The surface this nanobody covered on its target, a ferredoxin from Pusillimonas, had two parts. One was a largely helical stretch from Pro63 to Arg80, where the hydrophobic Leu71 and Leu75 lay among His67, Gln70 and the acidic Asp74 and Asp78. The other ran from Asn102 to Gln109, near the end of the chain. All structures here were computed, and every change in binding was a prediction rather than a measurement.

Target sequence: MAFVVTESCIACKYTDCVSVCPMECFFEGPNFMVINPDECIDCSICVGQCPVGAIVEASEIAPDQAHFVQLNRDLSHDPRWKRITQAKPPLPEHEVWAAAKNKLHLLKQQIET

Starting nanobody: QVQLVQSGGGLVQAGGSLRLSCAASVRGSRVSFMGWYRQAPGKQRELVADIDDDGIASYADSGKGRFTISRDNAKNTVYLQMNRLKPEDTAVYYCHAWITGLRSFLAWGQGTQVTVSS

Co-folded model of the target and the binder:
């Protein structure tokens, strides 16, 4: 089963994981990243690169994070979300949000203003 | 545009029950998962329950065993039955829905107050 980016990435967006993906299957939004599950080959290399442990196998996802399976699929096909292959600095407030929970309401799907 | 319209809520004695409803009005889009978050004064918004379009539900520990989430896919409506309410359940309850279509997005309802008196 594919790997999934979960809640810990929201508002942090560390991106350490993208450069190691052999299928280049990460897509970025303004404050989150997703994996296209149809391109993922289940290699697991990206898991250890995330400082906040945001990436998990879909079969091992916690019940309260299960909706990220559909989010990753949908957002990886959203024309506003672009493939990312090179790591970038994390978002400016990443330290504030790294340990925070219940961040779904913070998700940005497009750049505002 | 999608609107999530919430109903239900109000004041109830501890031990009582309430049923919250949230109807999603969509045109041409599909409603995927739906659910409920709540926010007590001075606290962060927290998950209460989610349900996917196949009816598979997930519950946070705070309401497990007391709260039941359900949905009517024909009406794009999600319900939260809250039993044996406690004062700590006092919060504004927000429904949410993941809307899929040409562009996917997360929609939120306006919020409804639930107050549980001791």
């Amino acid at each position: 089963m594919a790997f999934v980016v979960t809640e810990s990435c929201i508002a942090c967006k560390y991106t350490d994981c993208v450069s190691v993906c052999p299928m280049e299957c990460f897509f970025e939004g303004p404050n989150f990243m997703v994996i296209n599950p149809d391109e993922c080959i289940d290699c697991s290399i990206c898991v250890g690169q995330c400082p906040v442990g945001a990436i998990v196998e879909a079969s091992e996802i916690a019940p309260d994070q299960a909706h990220f399976v559909q989010l990753n699929r949908d957002l990886s096909h959203d024309p506003r979300w672009k493939r990312i292959t090179q790591a970038k600095p994390p978002l400016p407030e990443h330290e504030v949000w790294a340990a925070a929970k219940n961040k779904l309401h913070l998700l940005k799907q497009q750049i505002e203003t | 545009q999608v609107q999530l319209v919430q109903s239900g809520g109000g004041l109830v004695q501890a031990g009582g029950s309430l049923r919250l409803s949230c109807a999603a009005s969509v045109r041409g889009s599909r409603v995927s998962f739906m659910g409920w978050y709540r926010q007590a004064p001075g606290k962060q918004r927290e998950l209460v329950a989610d349900i996917d379009d196949d009816g598979i539900a997930s519950y946070a520990d705070s309401g497990k065993g007391r709260f039941t989430i359900s949905r009517d896919n024909a009406k794009n409506t999600v319900y939260l039955q809250m039993n044996r309410l406690k004062p700590e359940d006092t919060a504004v309850y927000y429904c949410h829905a993941w809307i899929t279509g040409l562009r996917s997005f997360l929609a939120w309802g306006q919020g409804t107050q639930v107050t549980v008196s001791s």

Residues are numbered sequentially along each chain, not by an antibody scheme. At the start, the binder's CDR1 and CDR2 met the target's helical stretch, its framework lay mostly against the second segment, and CDR3 reached both. Each trial altered the running best and was compared with it.

The first trial, Trp98→Tyr/Arg103→His in CDR3, ranked far worse. The binder's Trp98 had rested against the target's Leu71, Leu75 and Asp74 and hydrogen-bonded to that aspartate, while Arg103 lay against target Arg80. The variant could not be placed reliably. Tyrosine's smaller ring and differently positioned donor may have fitted poorly, but the two substitutions could not be judged separately.

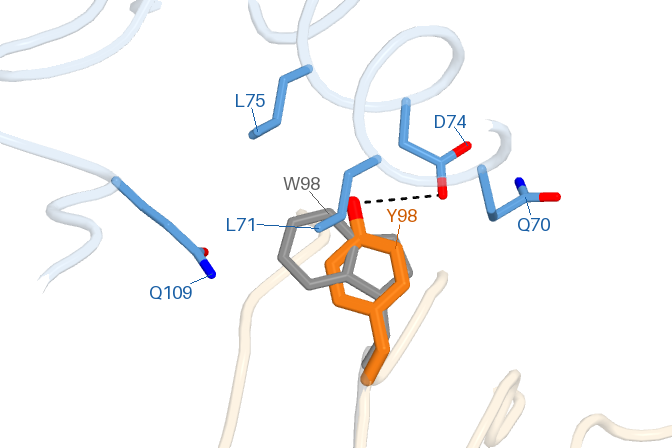
Trp98→Tyr near target Leu71, Asp74 and Leu75, with the old side chain gray, the new one orange and target residues blue. These views use one predicted model apiece and draw its polar contacts as dashes; the text goes by what most predictions agree on, which may be fewer bonds.

Phe105→Met, also in CDR3, left predicted binding essentially unchanged. Both side chains only grazed the target's Gln109, so exchanging one hydrophobic group for another probably mattered little.

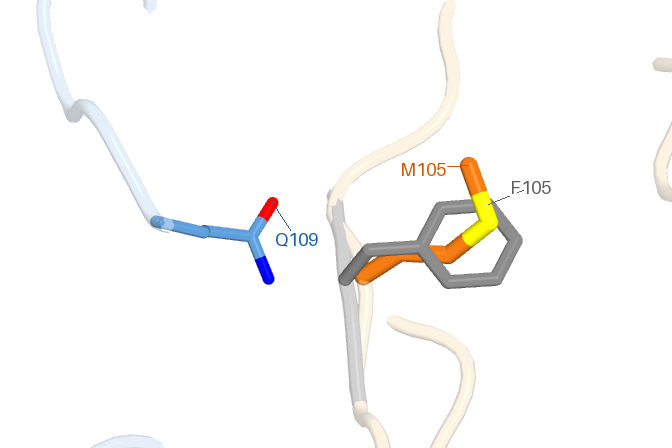
Phe105→Met beside target Gln109.

With Ser104→Asp, the predicted effect was negative. The binder's serine had hydrogen-bonded through its backbone to target Arg80, and the variant had no dependable pose. Aspartate has the same backbone, so a likelier problem was its negative charge near the target's Asp74 and Asp78.

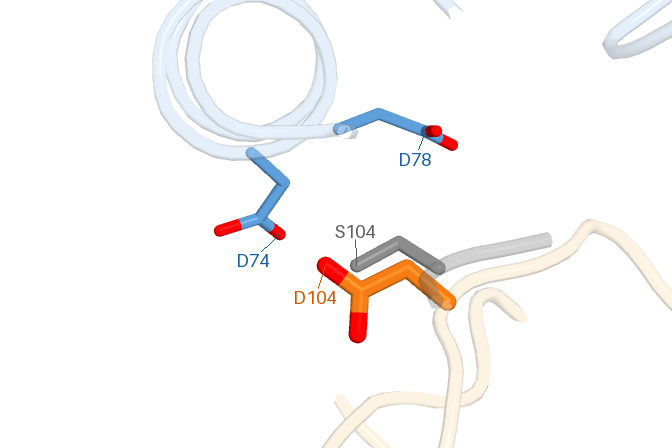
Ser104→Asp with target Asp74 and Asp78.

Thr100→Pro/Ser104→Pro was predicted to bind far worse. In CDR3, Thr100 had leaned on target Asp74 and Ser104 had made the backbone bond to Arg80; afterwards, the binder's position was uncertain. Proline restricts the backbone and lacks an amide hydrogen, so either substitution could have distorted the loop.

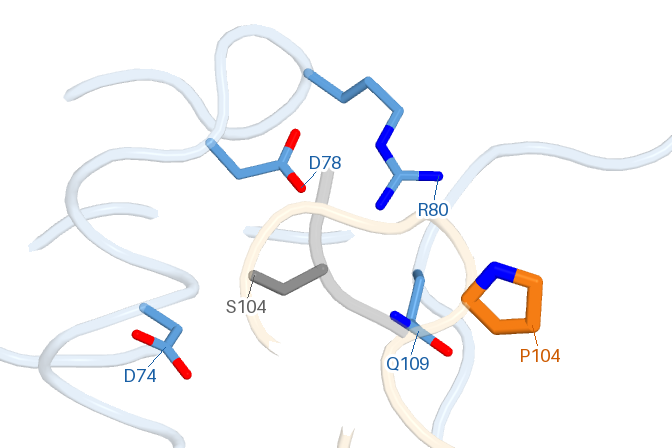
Ser104→Pro, laid onto the earlier design's pose, with target Asp74, Asp78 and Arg80.

In CDR1, Phe33→Gln ranked far worse. The phenyl ring had covered the target's His67 and Leu71, and no convincing complex emerged without it. A flexible, polar amide presumably could not replace a flat hydrophobic face against this helix.

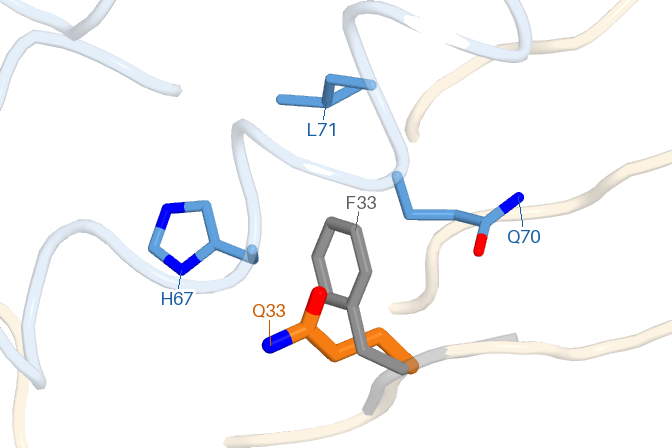
Phe33→Gln, laid onto the earlier design's pose, with target His67 and Leu71.

The CDR3 pair Leu102→Phe/Ser104→Tyr made no appreciable difference to the ranking. Leucine had brushed target Pro79, whereas phenylalanine found no lasting partner. Tyrosine kept the backbone bond to target Arg80 and added packing against Asp74 and Asp78, but the binder's Arg103 lost its packing on Arg80. Gains and losses may have cancelled, and position 104 evidently had room for a large neutral side chain.

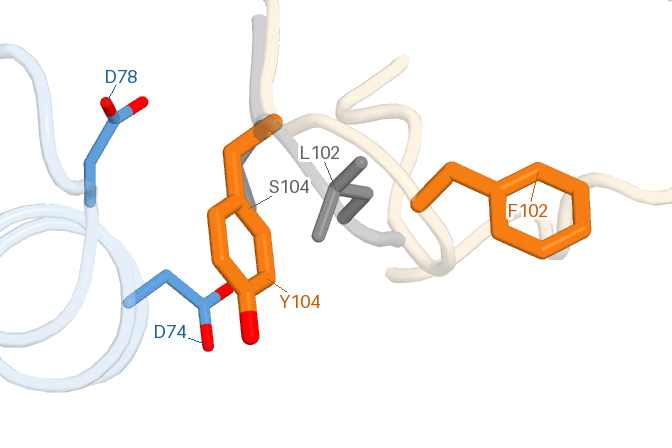
Leu102→Phe/Ser104→Tyr with target Asp74 and Asp78.

Predicted binding was far weaker for Asp50→Asn/Ser104→Arg. Asp50 in CDR2 had hydrogen-bonded to target His67, and Ser104 to Arg80, but the variant yielded no trustworthy pose. Asparagine might have been a poorer partner for the histidine, or the new arginine might have been repelled by Arg80; the trial did not distinguish these.

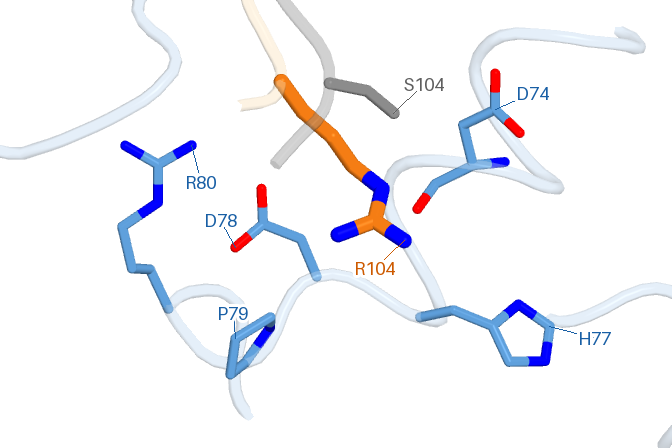
Ser104→Arg with target Asp74, Asp78 and Arg80.

Arg103→Glu ranked better and became the running best. The binder's arginine had held a positive charge close to the target's Arg80. Glutamate still lay against that residue and also touched Asp78 and Pro79. Replacing repulsion with a complementary charge was the likely benefit, although no salt bridge was identified.

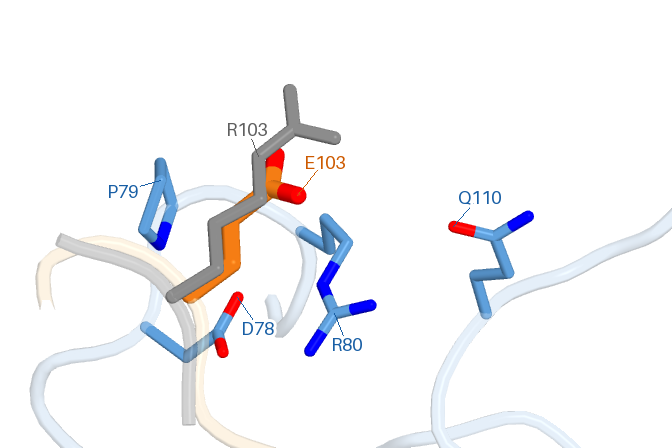
Arg103→Glu with target Asp78, Pro79 and Arg80.

At the same position, Glu103→Trp was predicted to bind worse. Of glutamate's partners, tryptophan kept only Pro79. The binder's Trp98 and Ser104 gained contacts with target Gln109, and Ser104 with Asp74, but Thr100 lost its packing on Asp74, Leu102 left Pro79, and Ser104 lost a backbone bond to Asp78. Bulk seemed a poor substitute for negative charge here, and glutamate stayed.

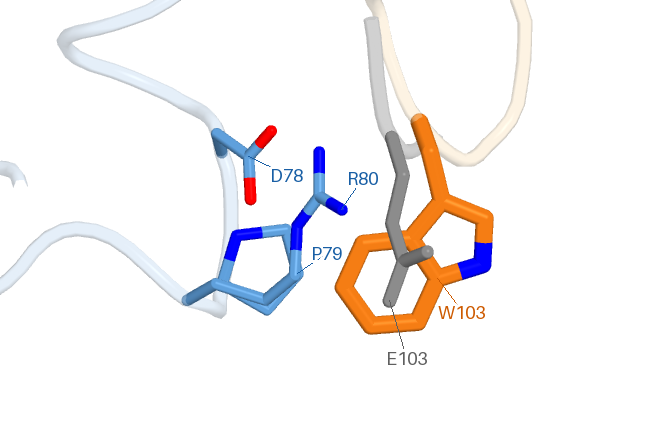
Glu103→Trp with target Asp78, Pro79 and Arg80.

Leu102→Ile/Leu106→Tyr had a strongly negative predicted effect. The binder's Leu102 had sat against target Pro79, while Leu106, also in CDR3, had nestled against target Leu104 and made a backbone hydrogen bond to Gln109. The variant's placement was unresolved. A long, rigid tyrosine may have suited that leucine contact badly, though isoleucine could have contributed.

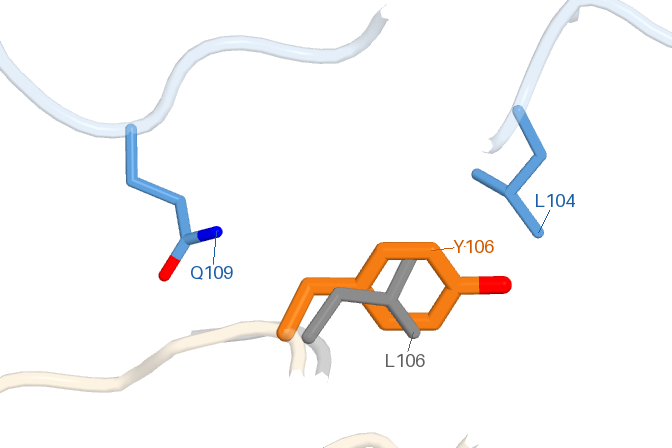
Leu106→Tyr with target Leu104 and Gln109.

For Thr100→Ser/Phe105→Leu, predicted binding was stronger, and both substitutions were carried forward. Serine kept the hydrogen bond that threonine was by then making to target Asp74, but shed the packing. Leucine only skimmed target Gln109, where phenylalanine had come to rest. Meanwhile, the binder's Trp98 gained packing on Gln109 and Ser104 a backbone bond to it, while Glu103 lost touch with Asp78. Smaller side chains may have let CDR3 settle differently, but neither could be credited alone.

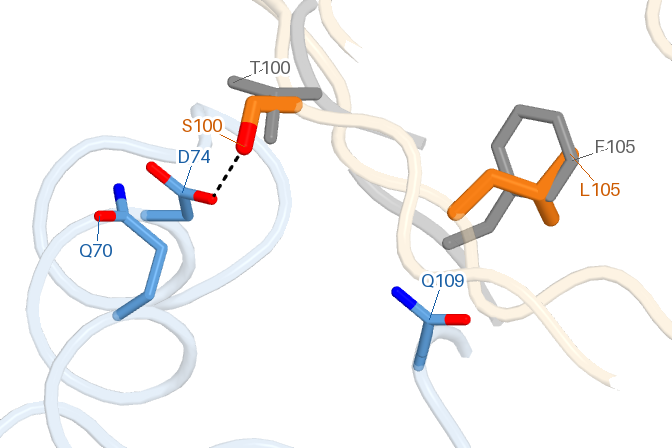
Thr100→Ser/Phe105→Leu with target Asp74 and Gln109.

Gly28→Asp/His96→Trp ranked better, and this design took over as the running best. Position 28 in CDR1 had no persistent target contact before or after. At the base of CDR3, histidine had scarcely reached target Leu104, whereas tryptophan lay against both Leu104 and His67, bridging the two parts of the surface. The binder's Ser32 and Phe33 also gained packing on target Gln70, and Ser58 recovered a hydrogen bond to the backbone of Pro63. The larger ring was the plausible cause, although it was never tested alone.

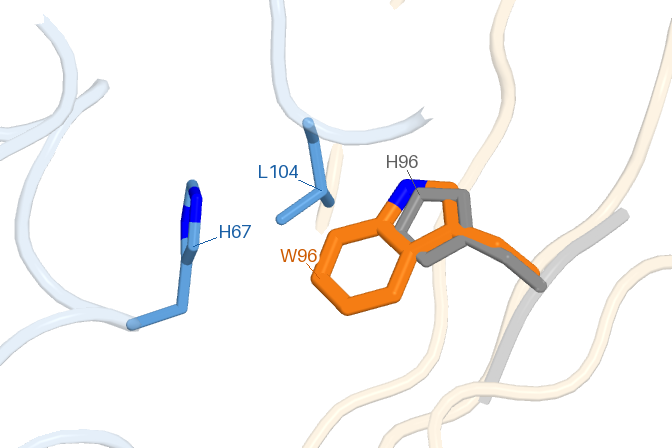
His96→Trp with target His67 and Leu104.

The predicted effect of Ser58→Ile in CDR2 was negative. Isoleucine still touched target Pro63 but had no hydroxyl to bond to its backbone, and the binder's Ser32 lost contact with Gln70. That hydrogen bond was apparently worth more than added hydrophobic bulk.

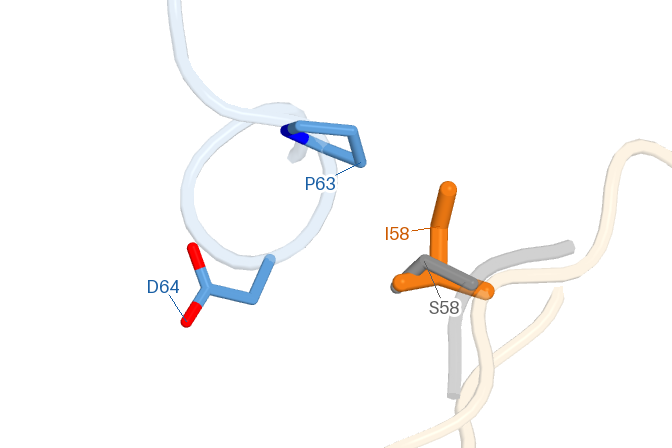
Ser58→Ile with target Pro63 and Asp64.

Asp53→Ser, also in CDR2, was predicted to bind worse. Neither residue touched the target consistently. The binder's Ser32 again lost target Gln70, hinting at an indirect effect, but the contacts offered no clear explanation.

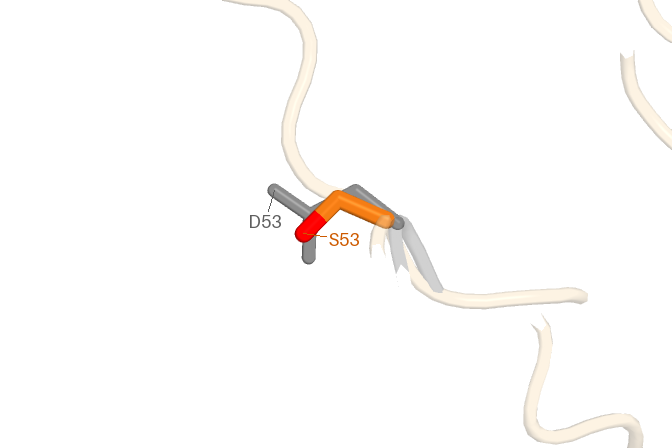
Asp53→Ser, with no target residue close enough to be drawn.

Ser100→Asn ranked far worse. Serine had hydrogen-bonded to target Asp74, and the variant could not be positioned with confidence. Asparagine can also donate a hydrogen bond, but since both threonine and serine had served here, the site probably needed the short reach of a hydroxyl.

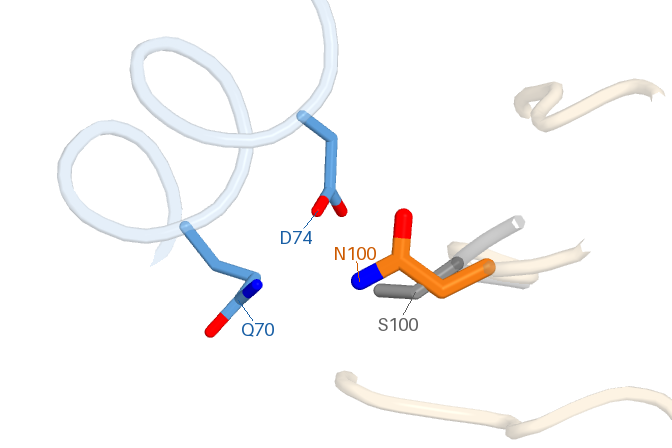
Ser100→Asn, laid onto the earlier design's pose, with target Gln70 and Asp74.

With Trp98→Gln, predicted binding was far weaker. The indole had spanned the target's Leu71, Asp74, Leu75 and Gln109 while hydrogen-bonding to Asp74, and its removal left no credible pose. Glutamine offered a donor but little hydrophobic surface, suggesting that a polar group alone was insufficient.

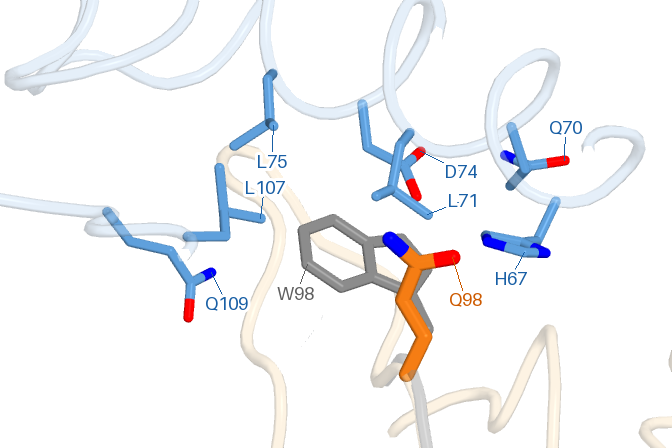
Trp98→Gln, laid onto the earlier design's pose, with target Leu71, Asp74, Leu75 and Gln109.

Trp98→Ile/Ser104→Pro also ranked worse, though less severely. Isoleucine met target His67 and Leu71 but lost Asp74, Leu75 and Gln109. Proline gave up serine's backbone bonds to Asp78, Arg80 and Gln109, retaining only a slight touch on the last, and the binder's Leu102 and Glu103 came away from Pro79 and Arg80. New contacts from binder Arg30, Phe33 and Tyr37 to target Gln70, Ala66 and Leu104, respectively, apparently did not compensate. Either substitution could have loosened CDR3.

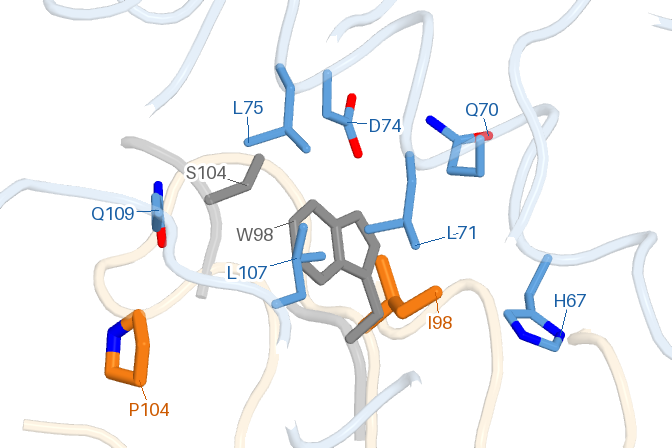
Trp98→Ile/Ser104→Pro with target His67, Leu71, Asp74 and Gln109.

Arg30→Gln in CDR1 had a negative predicted effect. Arginine's glancing contact with target Gln70 disappeared, as did the packing of binder Leu102 on Pro79. These modest changes did not readily account for the result.

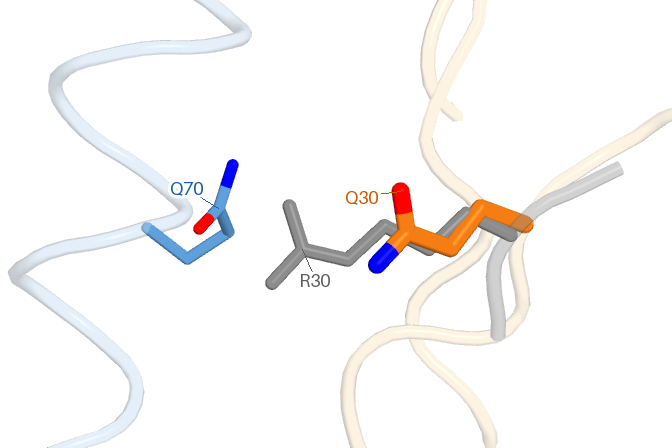
Arg30→Gln beside target Gln70.

Leu106→Phe was predicted to bind far worse. Phenylalanine kept the contact with target Leu104 and the backbone bond to Gln109 but lost Leu107, and the binder's framework Trp108 lost its packing on Leu104. Together with the earlier tyrosine variant, this suggested that a branched aliphatic side chain fitted where an aromatic ring did not.

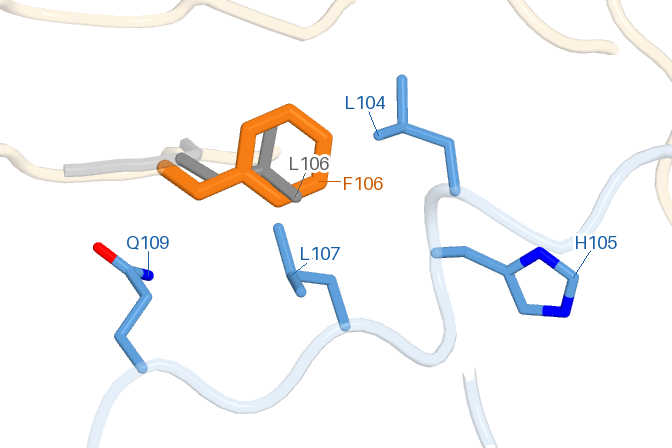
Leu106→Phe with target Leu104, Leu107 and Gln109.

The best design overall carried Gly28→Asp/His96→Trp/Thr100→Ser/Arg103→Glu/Phe105→Leu. It ranked far better than the start, and its predicted interface was moderately confident.

Final nanobody: QVQLVQSGGGLVQAGGSLRLSCAASVRDSRVSFMGWYRQAPGKQRELVADIDDDGIASYADSGKGRFTISRDNAKNTVYLQMNRLKPEDTAVYYCWAWISGLESLLAWGQGTQVTVSS

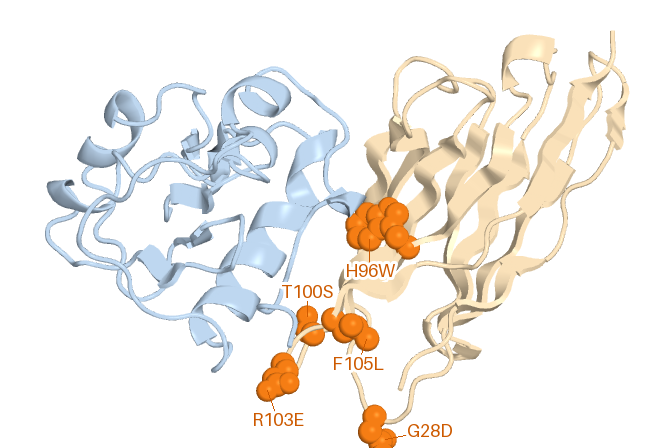
The final complex, with the target pale blue, the binder pale orange and side chains that differ from the start as orange spheres.

Against the target's helix, the predictions favored aromatic faces: binder Phe33 on His67 and Gln70, Trp98 across Leu71 and Leu75 with a hydrogen bond to Asp74, and probably Trp96 between His67 and Leu104. They favored small hydroxyl side chains at binder positions 58 and 100, bonding to Pro63 and Asp74, a negative charge at 103 beside Arg80, and leucine at 106 against Leu104 and Leu107. Binder position 104 seemed to need a neutral residue with its backbone free to hydrogen-bond, while 105 tolerated several hydrophobic side chains. Asp50 kept its bond to target His67, and the framework contacts of Tyr37, Arg45, Leu47 and Trp108 persisted but were never varied.

The predictions argued against polar replacements for Phe33 or Trp98, aromatic rings at 106, charge at 104, arginine or tryptophan at 103, and probably proline within CDR3. They also favored leaving the binder's Arg30 and Asp53 in place, even though these made little or no contact with the target.